# Binder notebook: a minibinder against TsaE

The target is TsaE, the tRNA threonylcarbamoyladenosine biosynthesis protein, from the Terrabacteria group; the chain used may be one domain of it. TsaE is an ATPase that helps bacteria make a modified base found in many tRNAs.

Target sequence: MGKSINIISHSPEETVKIGTKIAPFIGIGKIVYLNGDLGTGKTTLVQGITSYYNCLQRAKSPTFIIISSYKGDIQVHHCDLFRINNSEEIFDLSIEEYLETGNLIIEWPEKASIYLPPPTLEINFKHTSSDTNRNIILYSENEELIDAI

The binder is a minibinder of 89 residues.

Starting binder sequence: MRRFSRNSELWREFSRDEGGYRFELKAFRRVDGDPNRVVYKHAAIDADGEELAARAYIQTPEPITDDDFDAALALLDEFAAEFLEDRRR

Co-folded model of the target and the binder:
Amino acid sequence: MGKSINIISHSPEETVKIGTKIAPFIGIGKIVYLNGDLGTGKTTLVQGITSYYNCLQRAKSPTFIIISSYKGDIQVHHCDLFRINNSEEIFDLSIEEYLETGNLIIEWPEKASIYLPPPTLEINFKHTSSDTNRNIILYSENEELIDAI
Amino acid sequence: MRRFSRNSELWREFSRDEGGYRFELKAFRRVDGDPNRVVYKHAAIDADGEELAARAYIQTPEPITDDDFDAALALLDEFAAEFLEDRRR
Repeated sequence: MGKSINIISHSPEETVKIGTKIAPFIGIGKIVYLNGDLGTGKTTLVQGITSYYNCLQRAKSPTFIIISSYKGDIQVHHCDLFRINNSEEIFDLSIEEYLETGNLIIEWPEKASIYLPPPTLEINFKHTSSDTNRNIILYSENEELIDAI
Repeated sequence: MRRFSRNSELWREFSRDEGGYRFELKAFRRVDGDPNRVVYKHAAIDADGEELAARAYIQTPEPITDDDFDAALALLDEFAAEFLEDRRR
């Protein structure tokens, strides 16, 4: 069955640090699913990942962009499927090619779930009663990965 | 034989130089498959030809017009400005 840990983030800076801590475990060829509502910190976590790999550009989340690639020690590929209306649209993006040069971090993976490869790590973001706090739940079928974070 | 790069054809492209980088827009159309869609790709490329950053999005207009490409050009300008700002730190 897999393993989970729950982390409370009290600020965007803490969320960036979480991204930095997971980044070493999601190198080339690895896939991460980010689940959560708008504004829960998904792109903020990606900024931690791009920072870890010394990417030349800061991660951002333009609402219409489906995939952004950032060159660093590896490429970090950030895919946001929010605007996908038909799950078959994922094939226009040739995502397999991205895995040859970097990792692939996918927001809203349920929009194309039957066409996506399974994740190395799945991250669930939940609001709390506090406007600034977030529950961030890390899950992997690879229990050793969770233990090492 | 792998054919995924052949599932689309280059429809239009544009590039310009700024700040020591080349900023490219490429628009691709599917040649087979479901409804006609255009993938727009923006890229920032260094002097050695290495792609340093890229963004892509899908548009499914009917029909595809010059106004759609002009909108993609405006987005390339925004992409370039963001990239250059990040490089200046």

The site on the target has three parts: a loop running from Leu56 to Ile65, the strand from Ile66 to Lys71, and a helix that carries Glu89, Asp92 and Glu97. It mixes greasy surface (Phe64, Ile66, Leu93) with charge of both signs (Lys60 and Lys71 against the helix acids).

The binder's strand 4, residues 52 to 58, lies along the target strand and shares backbone hydrogen bonds with it. Binder Arg30 and Arg37 form salt bridges with target Asp92, Glu50 pairs with Lys71, and helix 1 reaches the loop through Leu75, Phe83, Asp86 and Arg87.

Everything here is computed, structures and outcomes alike: the binding calls are in silico predictions taken from a model's interface score, and nothing has been measured. Each mutant is compared with the working design, which at first is the starting binder.

## Ile58His

Ile58 sits in strand 4 of the binder, where it packs against the target's Ile66 and Leu93. The mutation trades a greasy side chain for a polar, aromatic one.

When Ile58His is introduced, the complex with the target is predicted to be no different. His58 keeps Ile66, leaves Leu93, and gains packing and a hydrogen bond with Glu89. A polar contact probably makes up for the lost greasy one. The working design stays as it was.

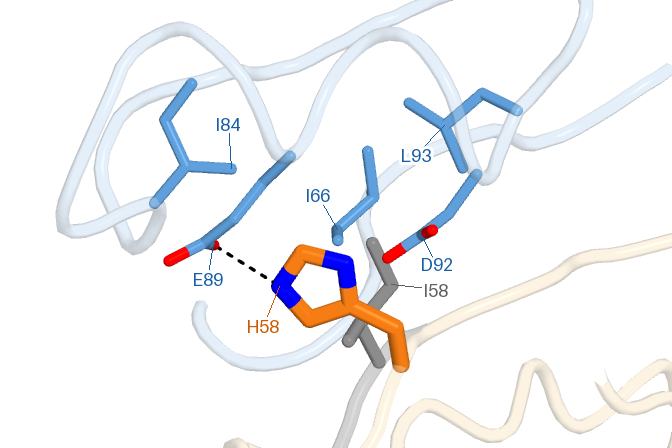
Close-up of Ile58His with target residues Ile66, Ile84, Glu89, Asp92 and Leu93; the old side chain is gray, the new one orange and the target blue. Dashes in these pictures mark polar contacts in a single prediction; the description keeps to bonds found in a majority of the models.

## Glu51Asp and Tyr57Ile

Two mutations arrive together. Binder Glu51, in the loop before strand 4, makes only slight contact with the target's Lys71 and Gln75. Tyr57, in strand 4, packs against Phe64 and Ile65.

Together, Glu51Asp and Tyr57Ile are expected to weaken binding. The model gives no trustworthy placement for either new side chain, so there are no new contacts to read. The pair cannot be separated here, though Tyr57 has more contact to lose. Neither mutation is kept.

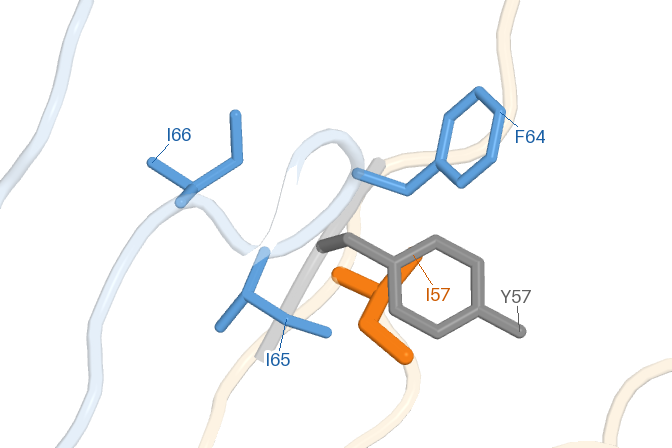
Close-up of Tyr57Ile with target residues Phe64, Ile65 and Ile66.

## Leu52Phe

Leu52 opens strand 4. Its side chain packs on the target's Leu56 and Lys71, and its backbone hydrogen-bonds with the backbone of Lys71.

The Leu52Phe variant, set against the working design, is predicted to be an equivalent binder of the target. Phe52 repeats every one of those contacts, while neighboring Glu50 loses its packing on Lys71. The larger ring seems to find nothing extra to touch. Leu52 remains.

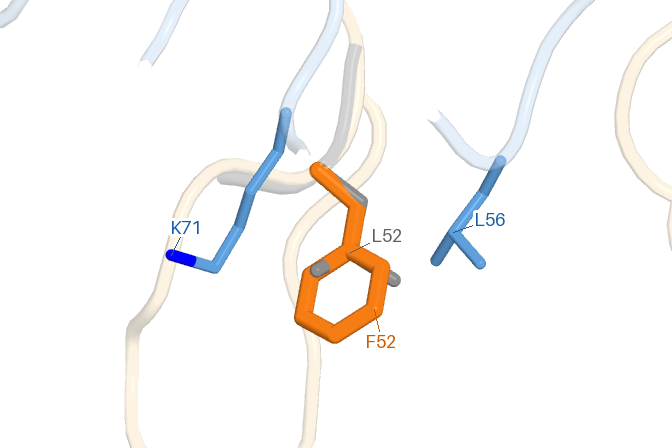
Close-up of Leu52Phe with target residues Leu56 and Lys71.

## Tyr57Leu

Position 57 now changes alone. Tyr57 still packs on the target's Phe64 and Ile65, and the mutation replaces its ring with a branched aliphatic chain.

Tyr57Leu on the target: probable impairment, by the model's reckoning. Leu57 has no reliably modelled position, so its contacts stay unknown. A likely reason is the loss of the aromatic surface that faces Phe64, which would also fit the result for the mutant carrying Tyr57Ile. Tyr57 remains.

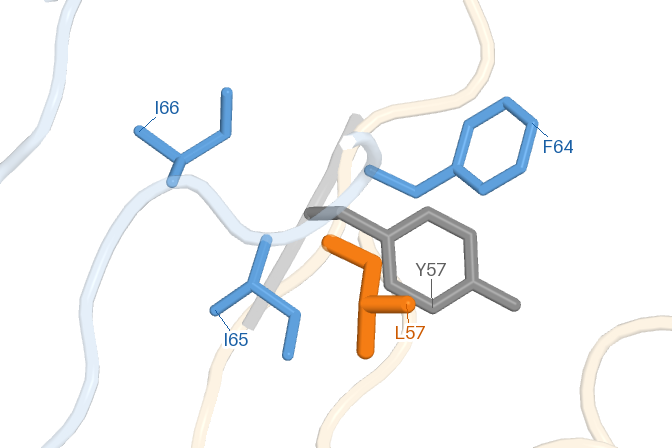
Close-up of Tyr57Leu with target residues Phe64, Ile65 and Ile66.

## Arg3His and Asn7Phe

Both mutations fall in the binder's N-terminal loop. Neither Arg3 nor Asn7 holds a steady contact with the target.

Annotation for Arg3His with Asn7Phe: affinity-enhancing, as predicted. His3 now packs on the target's Glu97 and Tyr98, Phe7 packs on Asp92, and the unchanged Phe4 reaches Ile67. In exchange, Ile58 gives up Ile66 and Leu93, and Glu50 its packing on Lys71. The gain probably comes from a once idle loop now covering the target helix, but the two mutations cannot be credited separately. Both are carried forward.

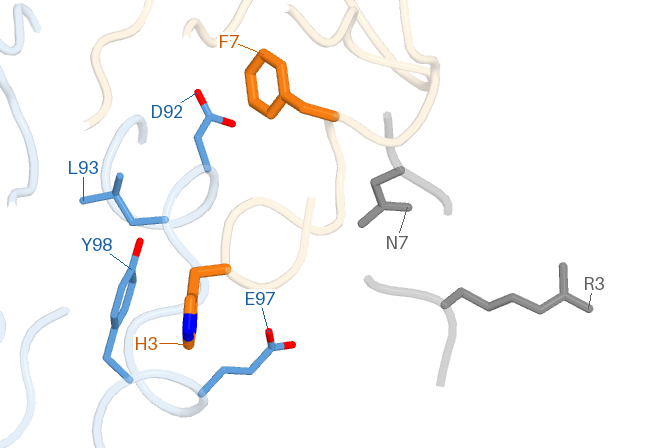
Close-up of Arg3His and Asn7Phe, the old binder laid onto the new pose, with target residues Asp92, Leu93, Glu97 and Tyr98.

## Glu50Ala and Ala53Asn

Binder Glu50, in the loop before strand 4, holds a salt bridge with the target's Lys71. Ala53, in the strand, lightly touches Gln57 and Ser69.

When Glu50Ala and Ala53Asn are introduced, the complex with the target is predicted to be weaker. Ala50 keeps only a trace of contact with Lys71. Asn53 packs on Gln57 and hydrogen-bonds to the backbone of Ser69, and Ile58 regains Ile66. Elsewhere, Phe4 loses Ile67 and Asp86 loses Arg58. Gains and losses are mixed, and nothing here shows which mutation matters more. Neither is kept.

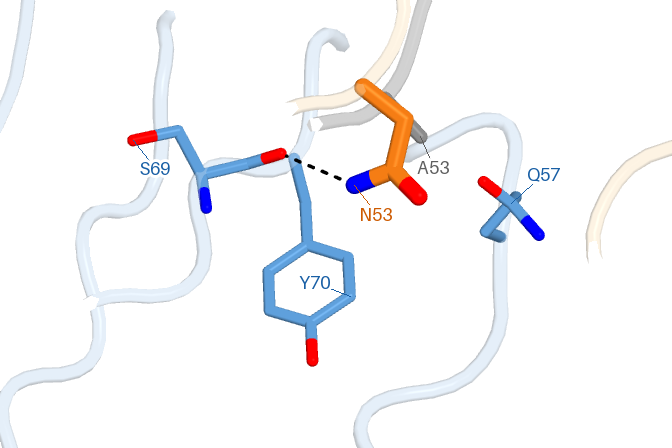
Close-up of Ala53Asn with target residues Gln57, Ser69 and Tyr70.

## Tyr57Trp

Position 57 returns, this time with one aromatic side chain replacing another. Tyr57 packs on the target's Phe64 and Ile65.

Tyr57Trp is expected to improve binding. Trp57 packs on the same two residues, and nearby Ile58 gains Ile66 and Asp92. The larger aromatic surface probably covers this greasy patch more fully, in keeping with the poorer showing of the aliphatic variants. Trp57 joins the working design, alongside His3 and Phe7.

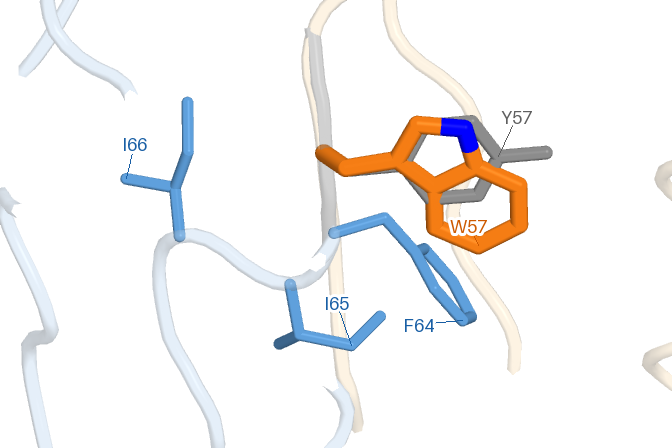
Close-up of Tyr57Trp with target residues Phe64, Ile65 and Ile66.

## Leu75Ala

Leu75 lies on the binder's helix 1 and packs on the target's Phe64. The mutation cuts the side chain back to a single methyl group.

The Leu75Ala variant, set against the working design, is predicted to be an equivalent binder of the target. Ala75 has no lasting contact, and Ile58 loses Asp92. The Leu75 contact with Phe64 therefore seems to add little to the prediction. Leu75 remains.

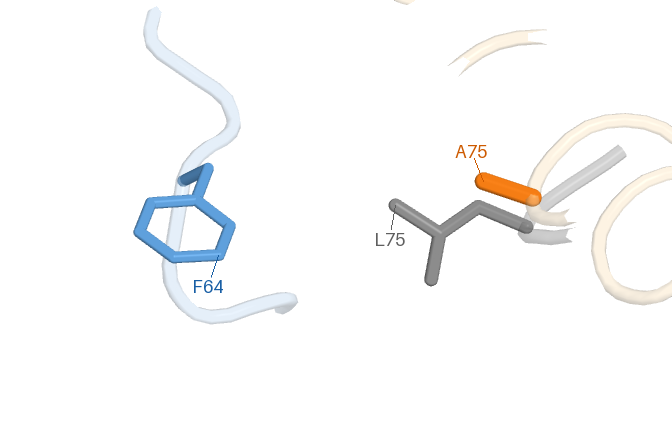
Close-up of Leu75Ala with target residue Phe64.

## Glu82Arg

Glu82, also on helix 1, packs on the target's Lys60. The mutation reverses its charge.

Glu82Arg on the target: probable impairment, and a large one in the model's view. The whole pose shifts. Arg82 packs on Phe64, and new contacts appear from Val39 to Asp92, Leu52 to Lys71 and Ile58 to Glu89. The N-terminal loop pays for it: His3 loses Tyr98, Phe4 loses Ile67 and Phe7 loses Asp92. Repulsion between Arg82 and positively charged Lys60 is a plausible trigger. Glu82 remains.

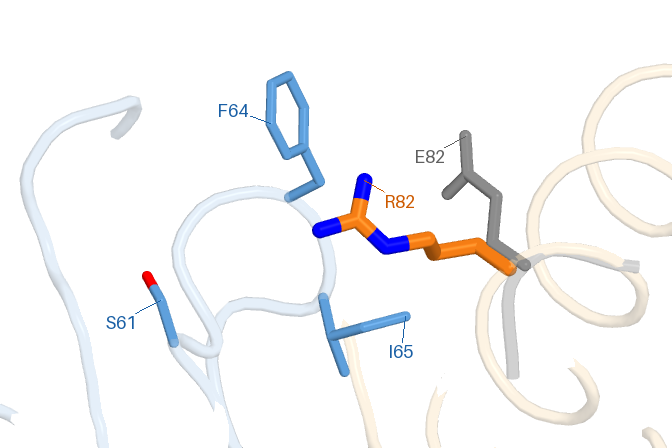
Close-up of Glu82Arg, the old binder laid onto the new pose, with target residues Ser61, Phe64 and Ile65.

## Phe7Thr and Arg37His

Phe7, in the N-terminal loop, packs on the target's Asp92. Arg37, in another binder loop, forms a salt bridge with the same residue.

Annotation for Phe7Thr with Arg37His: affinity-neutral, as predicted. Thr7 makes no steady contact, while His37 packs on Glu89 and Asp92 and hydrogen-bonds to Asp92. His3 and Phe4 lose contacts, but Arg2 gains Phe91 and Tyr115, and Ser5 hydrogen-bonds to Glu96. The new contacts may offset the lost ones; the separate effects stay hidden. Phe7 and Arg37 remain.

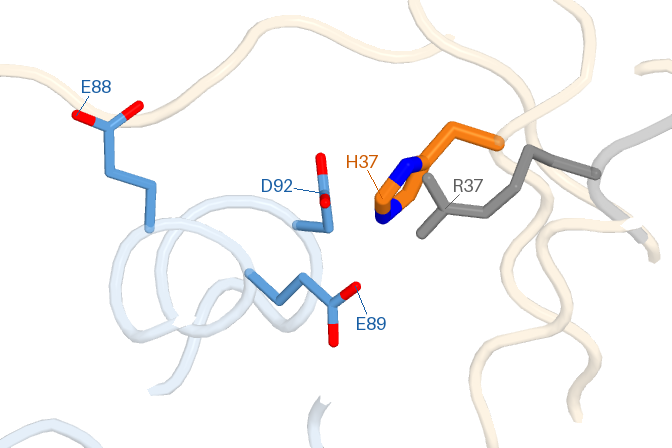
Close-up of Arg37His with target residues Glu88, Glu89 and Asp92.

## Glu50Gln

Glu50 is tested alone, still in its salt bridge with the target's Lys71. Glutamine has nearly the same size but no charge.

When Glu50Gln is introduced, the complex with the target is predicted to be no different. The salt bridge goes, and Gln50 only grazes Lys71. This charge pair apparently counts for little in the prediction, perhaps because it sits in solvent-exposed surroundings. Glu50 remains.

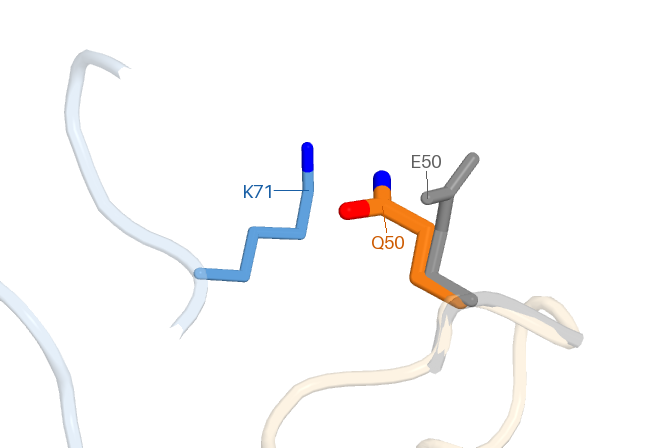
Close-up of Glu50Gln with target residue Lys71.

## Leu52Pro

Back at the start of strand 4, Leu52 packs on the target's Leu56 and shares its backbone hydrogen bond with Lys71.

Leu52Pro is expected to weaken binding. Yet Pro52 keeps both contacts in the model, and the only listed loss is Ile58 on Asp92, which also vanishes in the neutral Leu75Ala mutant. The contacts do not explain the result. Proline's rigid ring often suits strands poorly, which may contribute. Leu52 remains.

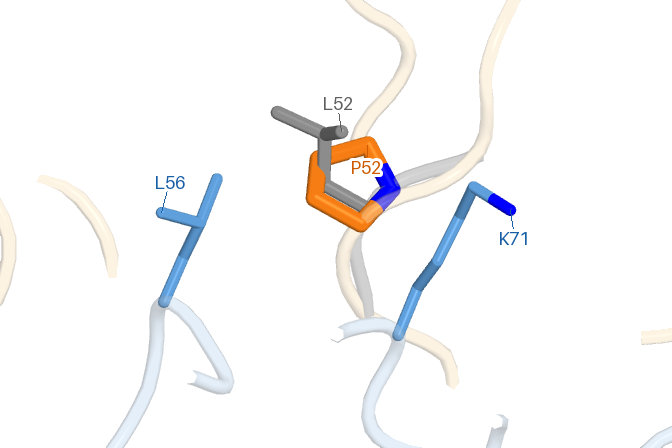
Close-up of Leu52Pro with target residues Leu56 and Lys71.

## Arg16Ile and Arg55His

Arg16, in strand 1, has no steady contact with the target. Arg55, in strand 4, packs on Ile65 and Ser68.

The variant with Arg16Ile and Arg55His, set against the working design, is predicted to be an equivalent binder of the target. Ile16 still touches nothing steadily. His55 keeps Ile65 and Ser68, adds packing on Tyr70, and hydrogen-bonds to Gln57 and Ser68. Ile58 swaps Asp92 for Leu93, and Glu82 loses Lys60. Gains and losses may roughly cancel. Both arginines remain.

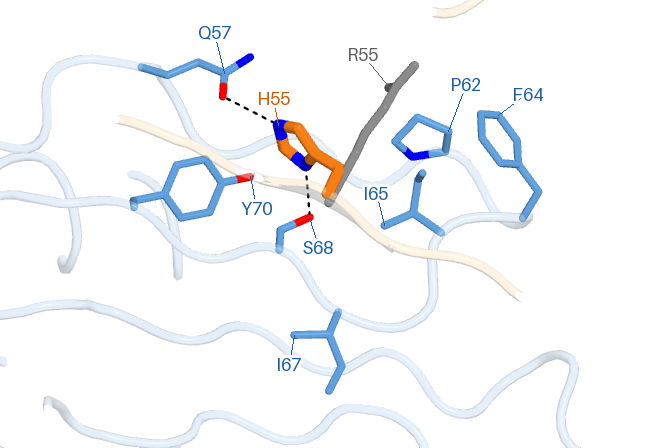
Close-up of Arg55His with target residues Gln57, Pro62, Phe64, Ile65, Ile67, Ser68 and Tyr70.

## Leu52Ala

Leu52 is changed once more, this time to a small residue. At stake is its packing on the target's Leu56; the hydrogen bond to Lys71 belongs to the backbone.

Leu52Ala on the target: probable wash, according to the model. Ala52 loses Leu56 but keeps the backbone bond. Side-chain bulk seems to matter little here, which agrees with the neutral Leu52Phe. Leu52 remains.

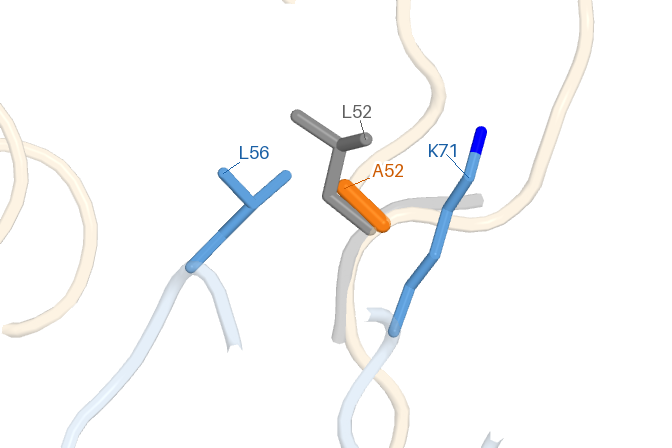
Close-up of Leu52Ala with target residues Leu56 and Lys71.

## Arg2Ala

Arg2, near the binder's N-terminus, only brushes the target's Ser94 and Glu97. The mutation removes a long, charged side chain.

Annotation for Arg2Ala: affinity-enhancing, as predicted. Ala2 packs on Ile67 and Ser68, and its backbone hydrogen-bonds to Ser69. Met1 now packs on Ser69 and Gln75, and His3 hydrogen-bonds to Glu97, while Ile58 loses Asp92. The small side chain probably lets the terminus settle closer to the target strand. Ala2 is carried forward with His3, Phe7 and Trp57.

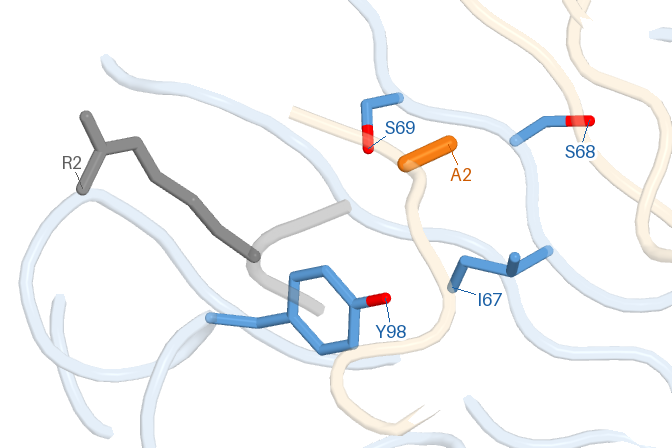
Close-up of Arg2Ala, the old binder laid onto the new pose, with target residues Ile67, Ser68, Ser69 and Tyr98.

## Arg55Phe

Arg55 in strand 4 packs on the target's Ile65 and Ser68. The mutation gives up its charge for a greasy ring.

When Arg55Phe is introduced, the complex with the target is predicted to be much weaker. Phe55 keeps both contacts and adds Phe64, Arg37 packs on Glu89, and Asp86 hydrogen-bonds to Gln57. But Met1 loses Ser69 and Gln75, and Ala2 loses Ile67. Local contact grows, so it cannot explain the drop; the loosened terminus, or the loss of a polar side chain, may. Arg55 remains.

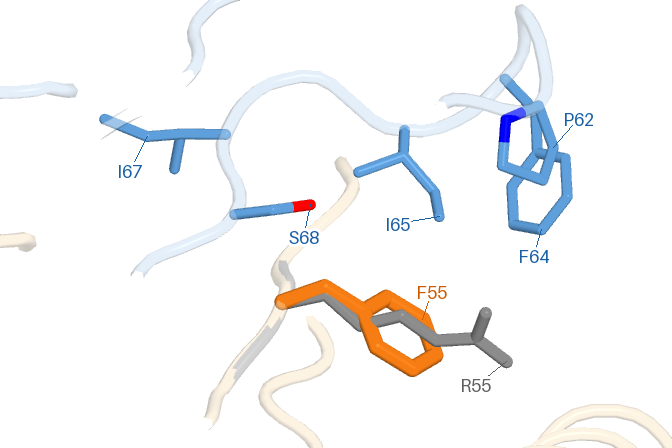
Close-up of Arg55Phe with target residues Pro62, Phe64, Ile65, Ile67 and Ser68.

## The final design

The best design overall is the one carrying Arg2Ala, Arg3His, Asn7Phe and Tyr57Trp. It is predicted to bind far better than the starting binder, and its modelled interface is confident.

Final binder sequence: MAHFSRFSELWREFSRDEGGYRFELKAFRRVDGDPNRVVYKHAAIDADGEELAARAWIQTPEPITDDDFDAALALLDEFAAEFLEDRRR

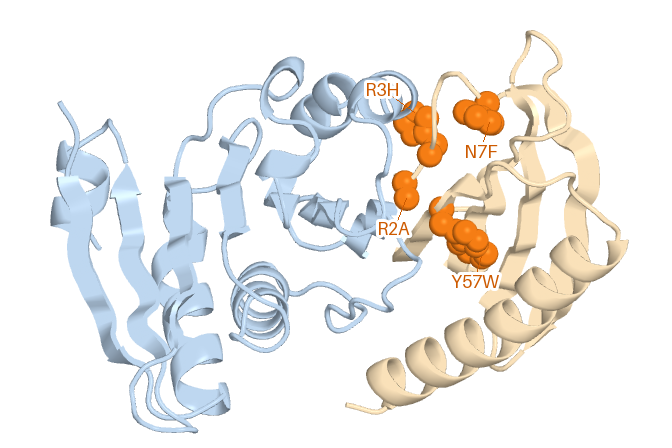
The whole final complex, with the target in pale blue, the binder in pale orange, and the side chains that differ from the start as orange spheres.

## What this target wants from a binder

The predictions favor two main regions: strand 4 alongside the target strand, and an N-terminal loop laid over the target strand and helix.

At position 57, facing Phe64 and Ile65, they favor a large aromatic: tryptophan over tyrosine, with leucine worse. At 55, a polar side chain is the safer choice; arginine serves well, histidine looks tolerable, and phenylalanine costs a great deal. At 52, leucine, phenylalanine and alanine are interchangeable, but proline is best avoided.

In the N-terminal loop, a small residue at 2 is favored. His3 and Phe7 help as a pair, though Phe7's own share is uncertain, since Phe7Thr with Arg37His is neutral. On helix 1, keep a negative charge at 82 near Lys60 and avoid a positive one; Leu75 can be trimmed.

The Glu50 salt bridge with Lys71 looks dispensable on its own, and the harm seen with Glu50Ala plus Ala53Asn remains unassigned. The broader lesson is that more contact around one residue does not guarantee better predicted binding: the pose of the rest of the binder has to survive the change.